The target was peptide deformylase from Pseudomonadota.

Target sequence: MALLNILCYPDPRLHTVAQPVAEVDARIRQLIRDMAETMYAAPGIGLAATQVNVHQRVMVIDVSDTRDQLQAFINPELTETSAQTKPGEEGCLSVPGIYDTVERSERIRLRALNEEGKAVEIDANGLLAVCIQHEVDHLNGKVFVDYLSALKRMRIKTKMKKRAHAR

Starting minibinder: MFFFFYFMRLNNPDVERLKRRLRALMEYYYDSDDDDPERREAIRRLIGRLYREYLRLVNALEASGQ

Predicted structure:
């Protein structure tokens, strides 16, 4: 298992749309293990393969406080999203230290393959629903700051540039 | 790094206190000139502990029907 390098905003590779996985095989399962280790070490509750410069539709999520309830989703598809939305503060491992409010659907239904290549379907609300929507966005080449005003995005880019020059 | 979940029905003071502490630690970790690897690792571990407590509170509030 290995720690993967997490891309930082405004890296243009974060805006790459991920390709479907043809088969959930040993390579994909190894990617899932590496992504999980990377997410836990950061720490985070979700990570999409786009964030580690792998352009396949794979994401991992664990919203538990016990940090031992990993879920992997391959070729995830939001089959339902409620019209009702709720504001919530989000942060992202690719935009460290930055938080702002994003509107997400309160309830979603997700269809995907699990790490064994078997079809799963879940209904989610709360933190899990927010996290799923956030990670699916990454696979579609979107980051949460894309929902913010142009002024806020410019301030965030300036802050990220300052951090890169300082270290 | 992590997500915050905002409970619109209740303004829970323990959740807000943890969010403020986490925000302050993250600002120090990413915005300060401190490059001591031992101090940075200690701060990362503290962020991790507080983040787990934050998740515990959020999950407990969701389970109680927030």

Every structure and effect described here was predicted by computer rather than measured.

## Mutant 1: binder positions 52, 56 and 62

In our computational screen, histidine in place of Arg52, glutamine in place of Arg56 and histidine in place of Glu62 were predicted to weaken binding greatly. On the binder's second helix, His52 traded contact with the target's Arg67 for a hydrogen bond to its Asp65 backbone, and Gln56 stayed against Asp65. His62 lost glutamate's hydrogen bond to the target's Leu127 backbone, possibly a costly anchor to give up. The starting sequence remained the working design.

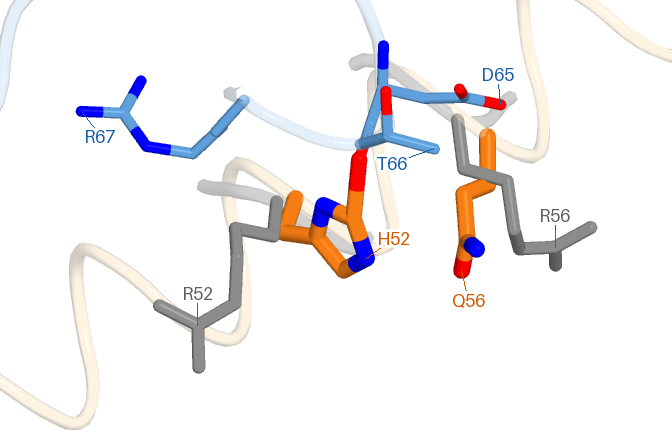
Binder His52 and Gln56 in place of arginines near target Asp65, Thr66 and Arg67, with old side chains gray, new ones orange and target residues blue. Only one of the repeated predictions is pictured each time, with dashes for its possible hydrogen bonds; only those that persist from model to model count as bonds in the text.

## Mutant 2: binder positions 5 and 59

Aspartate in place of both Phe5 and Asn59 marked a large predicted regression. Phe5, in the binder's N-terminal loop, had covered the target's Gly126, Leu127 and Val130. Asp5 left that hydrophobic patch and brought a negative charge near the target's Glu89, while Asp59 lost asparagine's hydrogen bond to the target's Val63 backbone. Either change could have hurt, and neither was kept.

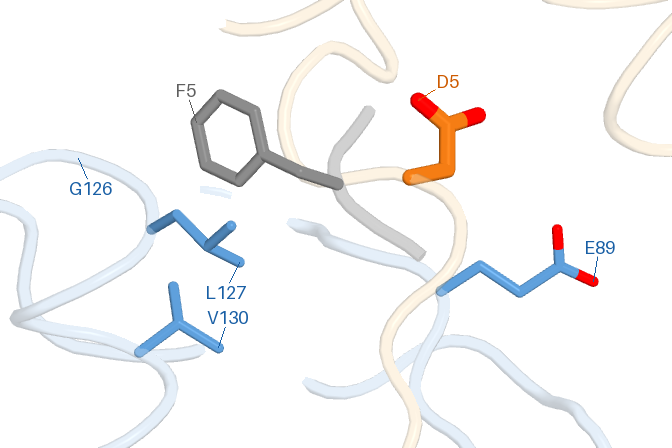
Aspartate in place of binder Phe5, with target Glu89, Gly126, Leu127 and Val130.

## Mutant 3: binder positions 6, 58 and 62

Isoleucine in place of Tyr6, alanine in place of Val58 and aspartate in place of Glu62 gave no clear change in predicted binding. The binder shifted, and Ile6 reached the target's Ile45, Leu127, Val130 and Cys131, where tyrosine had only grazed the surface elsewhere. Binder Phe3 lost the target's Ile45 and Glu90, perhaps offsetting that gain. Ala58 made no steady contact, and Asp62 preserved the bond to the target's Leu127. The working design stood.

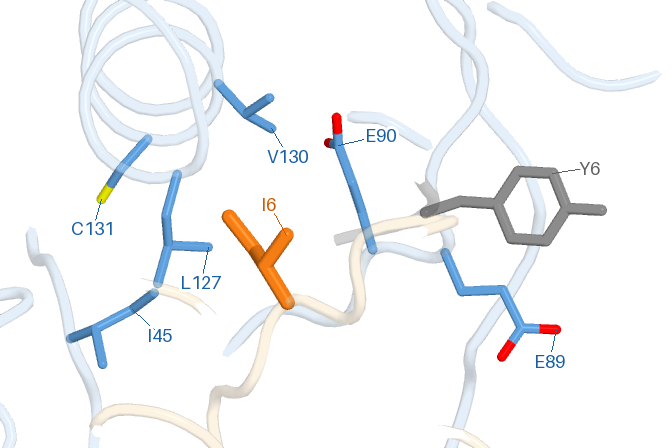
Isoleucine in place of binder Tyr6, the old binder overlaid on the new pose, with target Ile45, Leu127, Val130 and Cys131.

## Mutant 4: binder positions 4 and 35

Alanine in place of Phe4 and glutamate in place of Asp35 were predicted to leave binding about the same. Ala4 touched the target's Val130, giving up a backbone hydrogen bond with its Glu89 and contact with its Tyr99. Binder position 35 had no steady partner either way. The ring at position 4 thus seemed dispensable, but the mutant was not adopted.

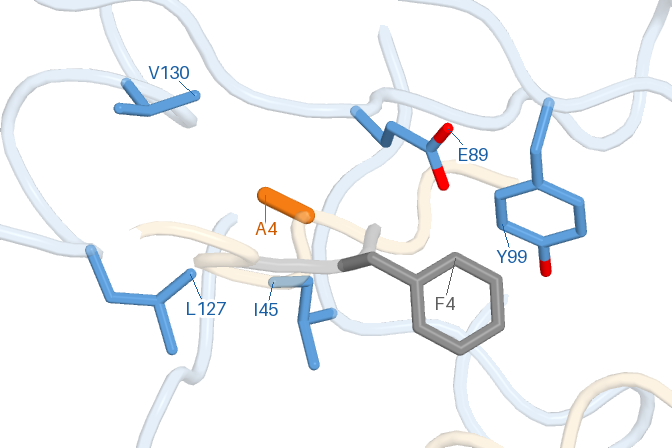
Alanine in place of binder Phe4, with target Glu89, Tyr99 and Val130.

## Mutant 5: binder positions 3, 31 and 55

With leucine in place of Phe3, glutamate in place of Asp31 and tyrosine in place of Leu55, the prediction fell far below the working design. No reliable binding arrangement emerged to explain why. Phe3 had nestled among target residues including Ile45, Leu127 and His134, Asp31 had paired with the target's Lys159 and Arg163, and Leu55 had lain against its Ile45, Asp65 and Arg67. All three original residues stayed.

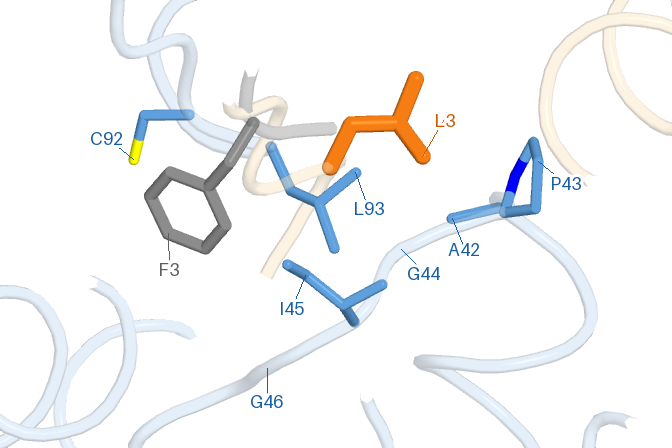
Leucine in place of binder Phe3, overlaid on the earlier design's pose, with target Pro43, Ile45, Cys92 and Leu93.

## Mutant 6: binder positions 4, 31 and 62

Leucine in place of Phe4, glycine in place of Asp31 and glutamine in place of Glu62 made a binder of similar predicted strength. Leu4 settled against the target's Ile45, Leu127, Val130 and Cys131, and Gln62 retained the bond to the Leu127 backbone. Gly31 gave up the salt bridges to the target's Lys159 and Arg163, so either these mattered little or new loop contacts compensated. Nothing was carried forward.

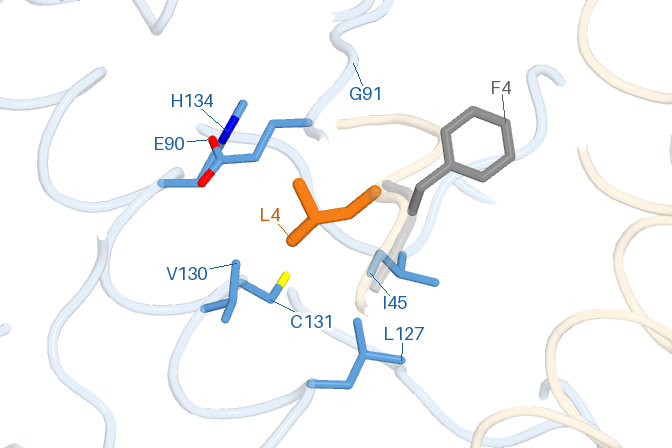
Leucine in place of binder Phe4, with target Ile45, Glu90, Leu127, Val130 and Cys131.

## Mutant 7: binder positions 3, 35 and 56

In the screen, tryptophan in place of Phe3, glutamate in place of Asp35 and proline in place of Arg56 were predicted to weaken binding sharply. The binder could not be placed with confidence. Glu35 had been tolerated in mutant 4, which pointed to the other substitutions: tryptophan may have overfilled Phe3's site, or proline may have disrupted the second helix beside the target's Asp65. The mutant was discarded.

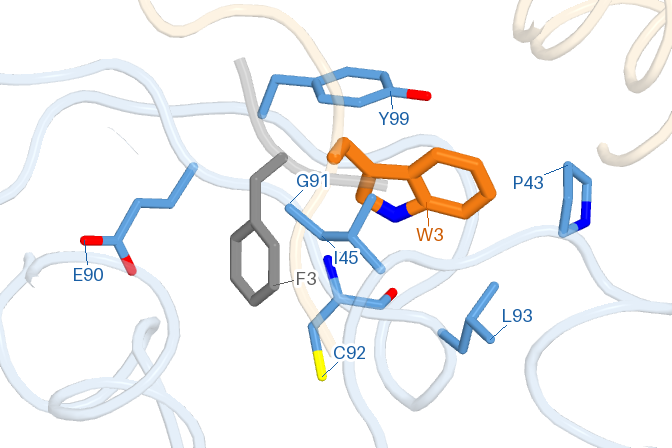
Tryptophan in place of binder Phe3, with target Ile45, Glu90, Gly91 and Tyr99.

## Mutant 8: binder positions 4 and 6

Glutamine in place of Phe4 and methionine in place of Tyr6 brought a predicted improvement. The binder repositioned, and Gln4 hydrogen-bonded to the target's Glu135 and the backbone of its Pro43, Ile45 and Gly46. Met6 lay among the target's Ile45, Val130, Cys131 and His134, much of Phe3's former site. An amide facing backbone groups and a flexible hydrophobe facing nonpolar ones plausibly suited these neighboring sites, though neither was tested alone. This became the working design.

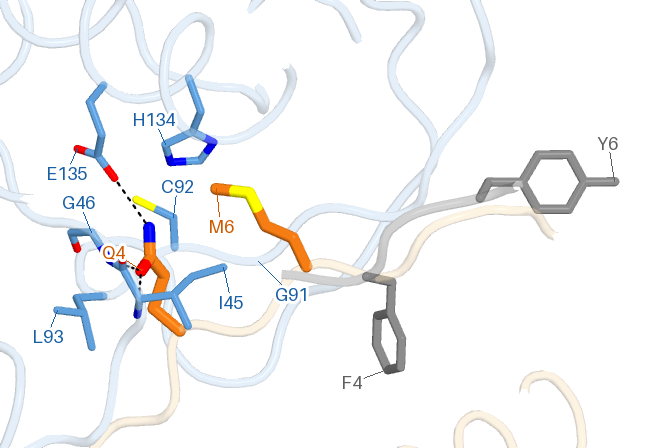
Glutamine and methionine in place of binder Phe4 and Tyr6, the old binder overlaid on the new pose, with target Ile45, Gly46, His134 and Glu135.

## Mutant 9: binder positions 2, 5 and 9

Arginine in place of Phe2, leucine in place of Phe5 and tyrosine in place of Arg9 made a better predicted binder. Phe2 had touched only the target's Pro96. Arg2 kept that contact and hydrogen-bonded to the backbone of the target's Ile6 and Leu93, the likeliest gain. Leu5 retained a backbone bond with the target's Gly91 but lost its Pro43 and Tyr99, and Tyr9 merely brushed its Pro87. All three entered the working design.

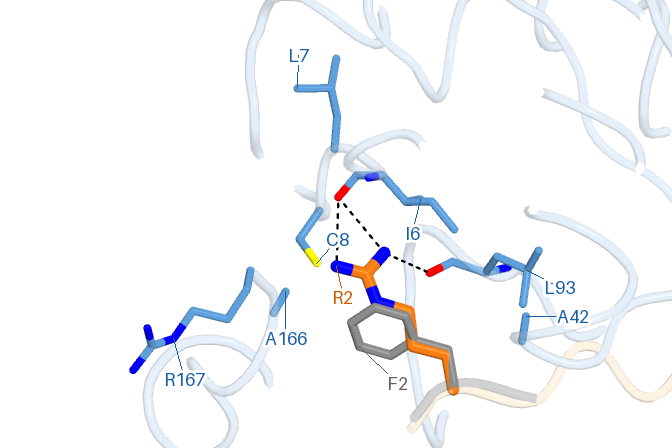
Arginine in place of binder Phe2, with target Ile6, Ala42 and Leu93.

## Mutant 10: binder positions 23 and 55

Leucine in place of Arg23 and lysine in place of Leu55 were predicted to weaken binding substantially. On the first helix, Leu23 exchanged a salt bridge with the target's Glu89 for contact with its Tyr99. Lys55 formed a salt bridge with the target's Asp65, but binder Arg52 and Arg56 lost their contacts, and Arg2 its bond to the target's Leu93. The new charge pair apparently could not offset these losses, and the mutant was dropped.

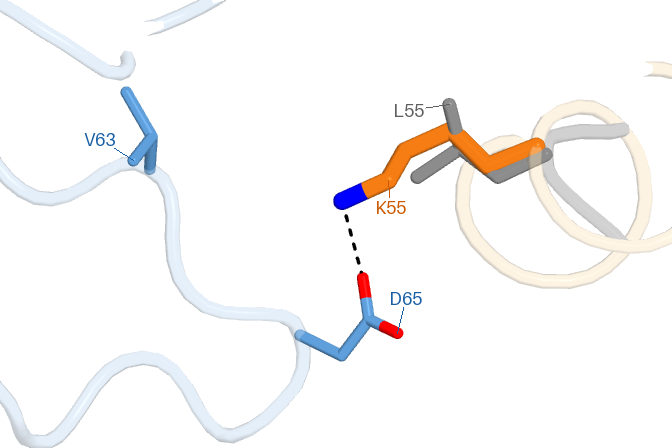
Lysine in place of binder Leu55, the old binder overlaid on the new pose, with target Val63 and Asp65.

## Mutant 11: binder positions 7 and 23

Valine in place of Phe7 and leucine in place of Arg23 were a large predicted step back. Val7 preserved both the backbone bond and the contact with the target's Glu89, while Leu23 again traded its salt bridge for the target's Tyr99. Shrinking one side chain while removing a nearby charge may have hurt, but the contacts did not settle the cause. The working design was unchanged.

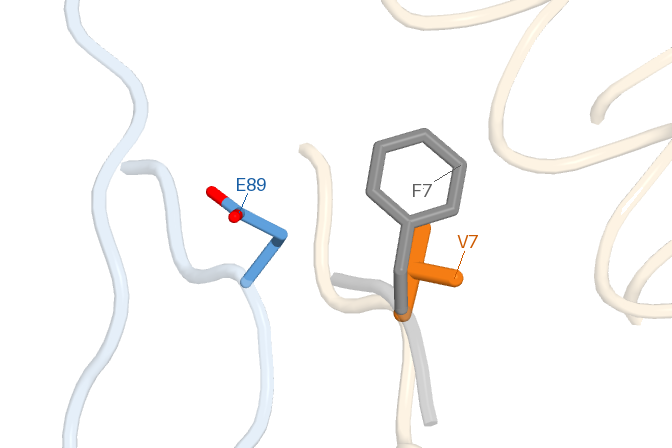
Valine in place of binder Phe7, with target Glu89.

## Mutant 12: binder positions 3, 4 and 8

Alanine in place of Phe3, arginine in place of Gln4 and isoleucine in place of Met8 gave a much worse predicted binder. Ala3 still touched the target's Pro43, and Ile8 its Gly126, Leu127 and Val130. Arg4, however, lost glutamine's bonds to the target's Ile45, Gly46 and Glu135, and binder Arg2 let go of the target's Leu93. Arginine was probably too long for glutamine's site. None was kept.

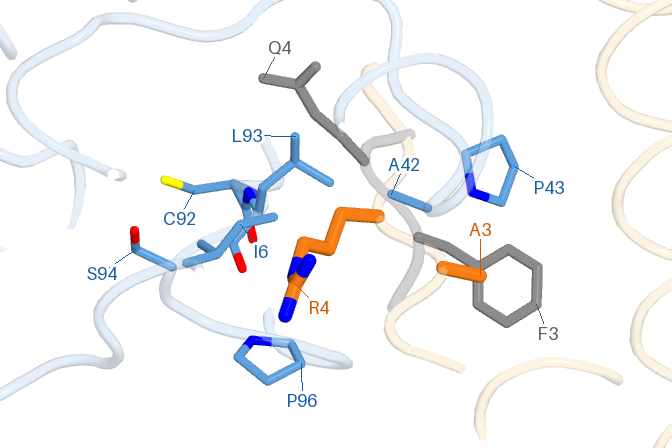
Arginine and alanine in place of binder Gln4 and Phe3, with target Pro43, Cys92 and Leu93.

## Mutant 13: binder positions 27, 39 and 51

Alanine in place of Glu27, glutamate in place of Arg39 and phenylalanine in place of Tyr51 were predicted to leave binding essentially unchanged. Positions 27 and 39 had no steady target contact before or after. Phe51 met the target's Pro43, Gly44, Ile45 and Arg67, where tyrosine had only skimmed Ile45. That broader contact brought no net benefit, and the working design stood.

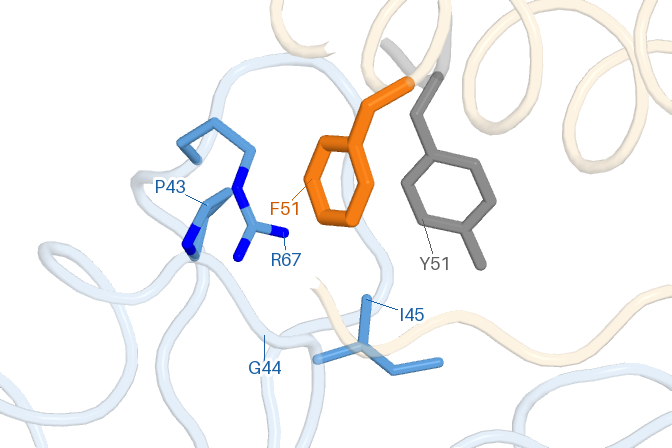
Phenylalanine in place of binder Tyr51, with target Pro43, Gly44, Ile45 and Arg67.

## Mutant 14: binder positions 2, 4 and 23

Proline in place of Arg2, phenylalanine in place of Gln4 and lysine in place of Arg23 registered as a predicted regression. Lys23 maintained the salt bridge with the target's Glu89. Pro2 lost the bonds to the target's Ile6 and Leu93, and Phe4 filled glutamine's site without its bonds to the target's Ile45, Gly46 and Glu135. Nonpolar contact seemed a poor substitute for these hydrogen bonds, and the mutant was set aside.

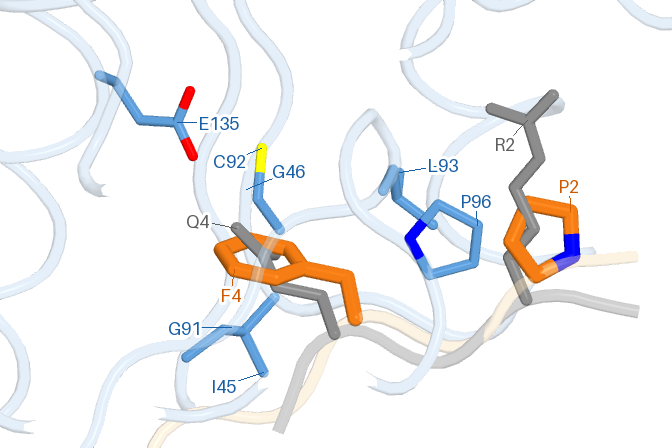
Phenylalanine and proline in place of binder Gln4 and Arg2, with target Ile45, Gly46, Leu93, Pro96 and Glu135.

## Mutant 15: binder positions 2, 5 and 26

Leucine in place of Arg2, arginine in place of Leu5 and arginine in place of Met26 gave far weaker predicted binding. The modelled complex was too uncertain to interpret. Leucine could not have reproduced Arg2's side-chain hydrogen bonds, and the arginines added charge where Leu5 had bonded to the target's Gly91 and Met26 had met its Tyr99. All three were rejected.

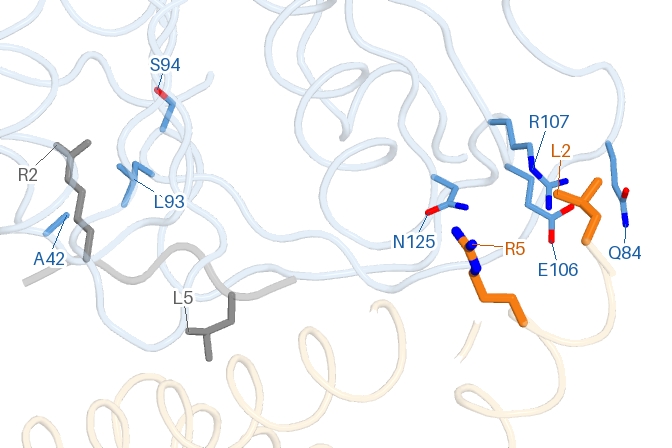
Leucine and arginine in place of binder Arg2 and Leu5, overlaid on the earlier design's pose, with target Ala42, Leu93 and Glu106.

## Mutant 16: binder positions 3 and 16

Isoleucine in place of Phe3 and aspartate in place of Glu16 were predicted to make little difference. Ile3 kept the contact with the target's Pro43, suggesting that this pose needed no ring there, and position 16 had no steady partner. Binder Gln4 swapped its bond to the target's Glu135 for one to the Gly91 backbone. The working design stayed as it was.

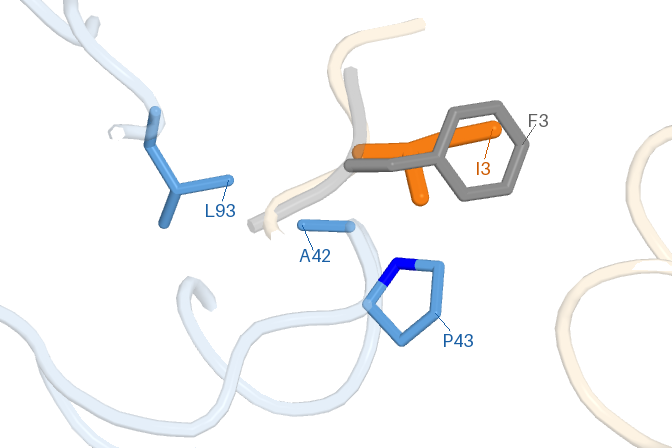
Isoleucine in place of binder Phe3, with target Ala42, Pro43 and Leu93.

## Mutant 17: binder positions 10, 23 and 62

Tyrosine in place of Leu10, leucine in place of Arg23 and aspartate in place of Glu62 improved on the working design in the prediction. Tyr10 hydrogen-bonded to the target's Leu127 backbone, where leucine had made no steady contact. Asp62 held its own bond to Leu127 and added one to the target's Asn125. Leu23 lay against the target's Glu89 and Tyr99, so losing Arg23's salt bridge was not always prohibitive. No substitution could be credited alone, and all three were kept.

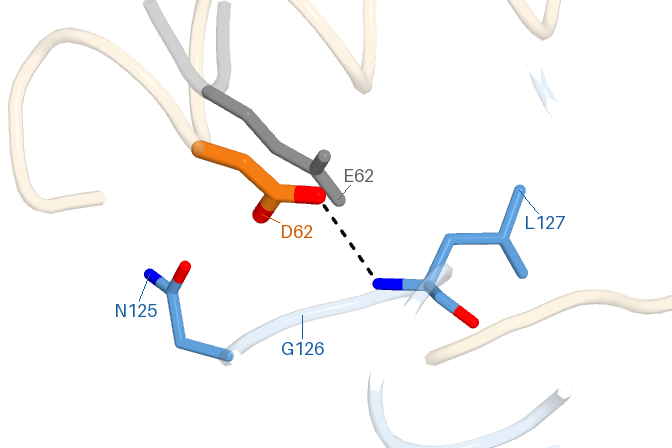
Aspartate in place of binder Glu62, with target Asn125, Gly126 and Leu127.

## What the predictions favored

Mutant 17, which also carried the substitutions of mutants 8 and 9, was the best design overall, with a confidently modelled interface and far stronger predicted binding than the start.

Final sequence: MRFQLMFMYYNNPDVERLKRRLLALMEYYYDSDDDDPERREAIRRLIGRLYREYLRLVNALDASGQ

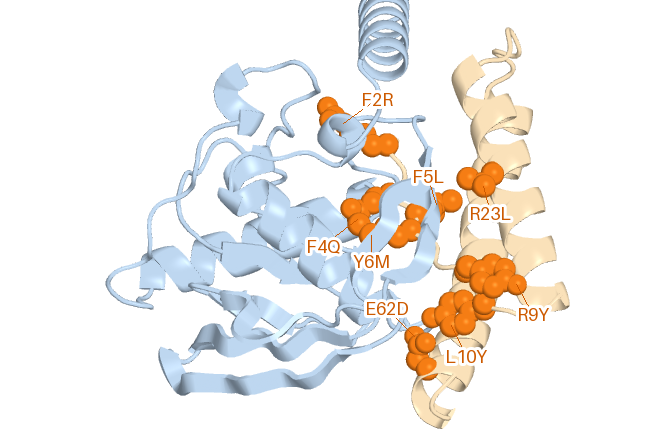
The final complex, with the target pale blue, the binder pale orange and side chains that differ from the start as orange spheres.

The predictions favored an extended binder loop, from position 2 to 10, sharing backbone hydrogen bonds with the target's Ala42, Pro43, Pro87, Glu89 and Gly91. Its preferred side chains were arginine at 2 and glutamine at 4, both bonding to target backbone, and hydrophobes at 6 and 8, facing the target's Ile45 and Cys131 and its Val130, respectively. Position 3 accepted phenylalanine or isoleucine in this pose.

Tyrosine at binder position 10 and a hydrogen-bond acceptor at 62 held the target's Leu127 backbone. The best design also retained Phe7 and Met26 against the target's Tyr99, Leu55 against its Asp65, Asn59 bonded to its Val63, and salt bridges from Lys19 and Asp31.

Although these changes were never tested alone, the predictions argued against charged residues at binder positions 5 and 55, losing the hydrogen bonds at 2, 4, 59 or 62, and proline in the second helix. Extra contact did not guarantee a gain, whereas every predicted improvement included new hydrogen bonds to the target's backbone.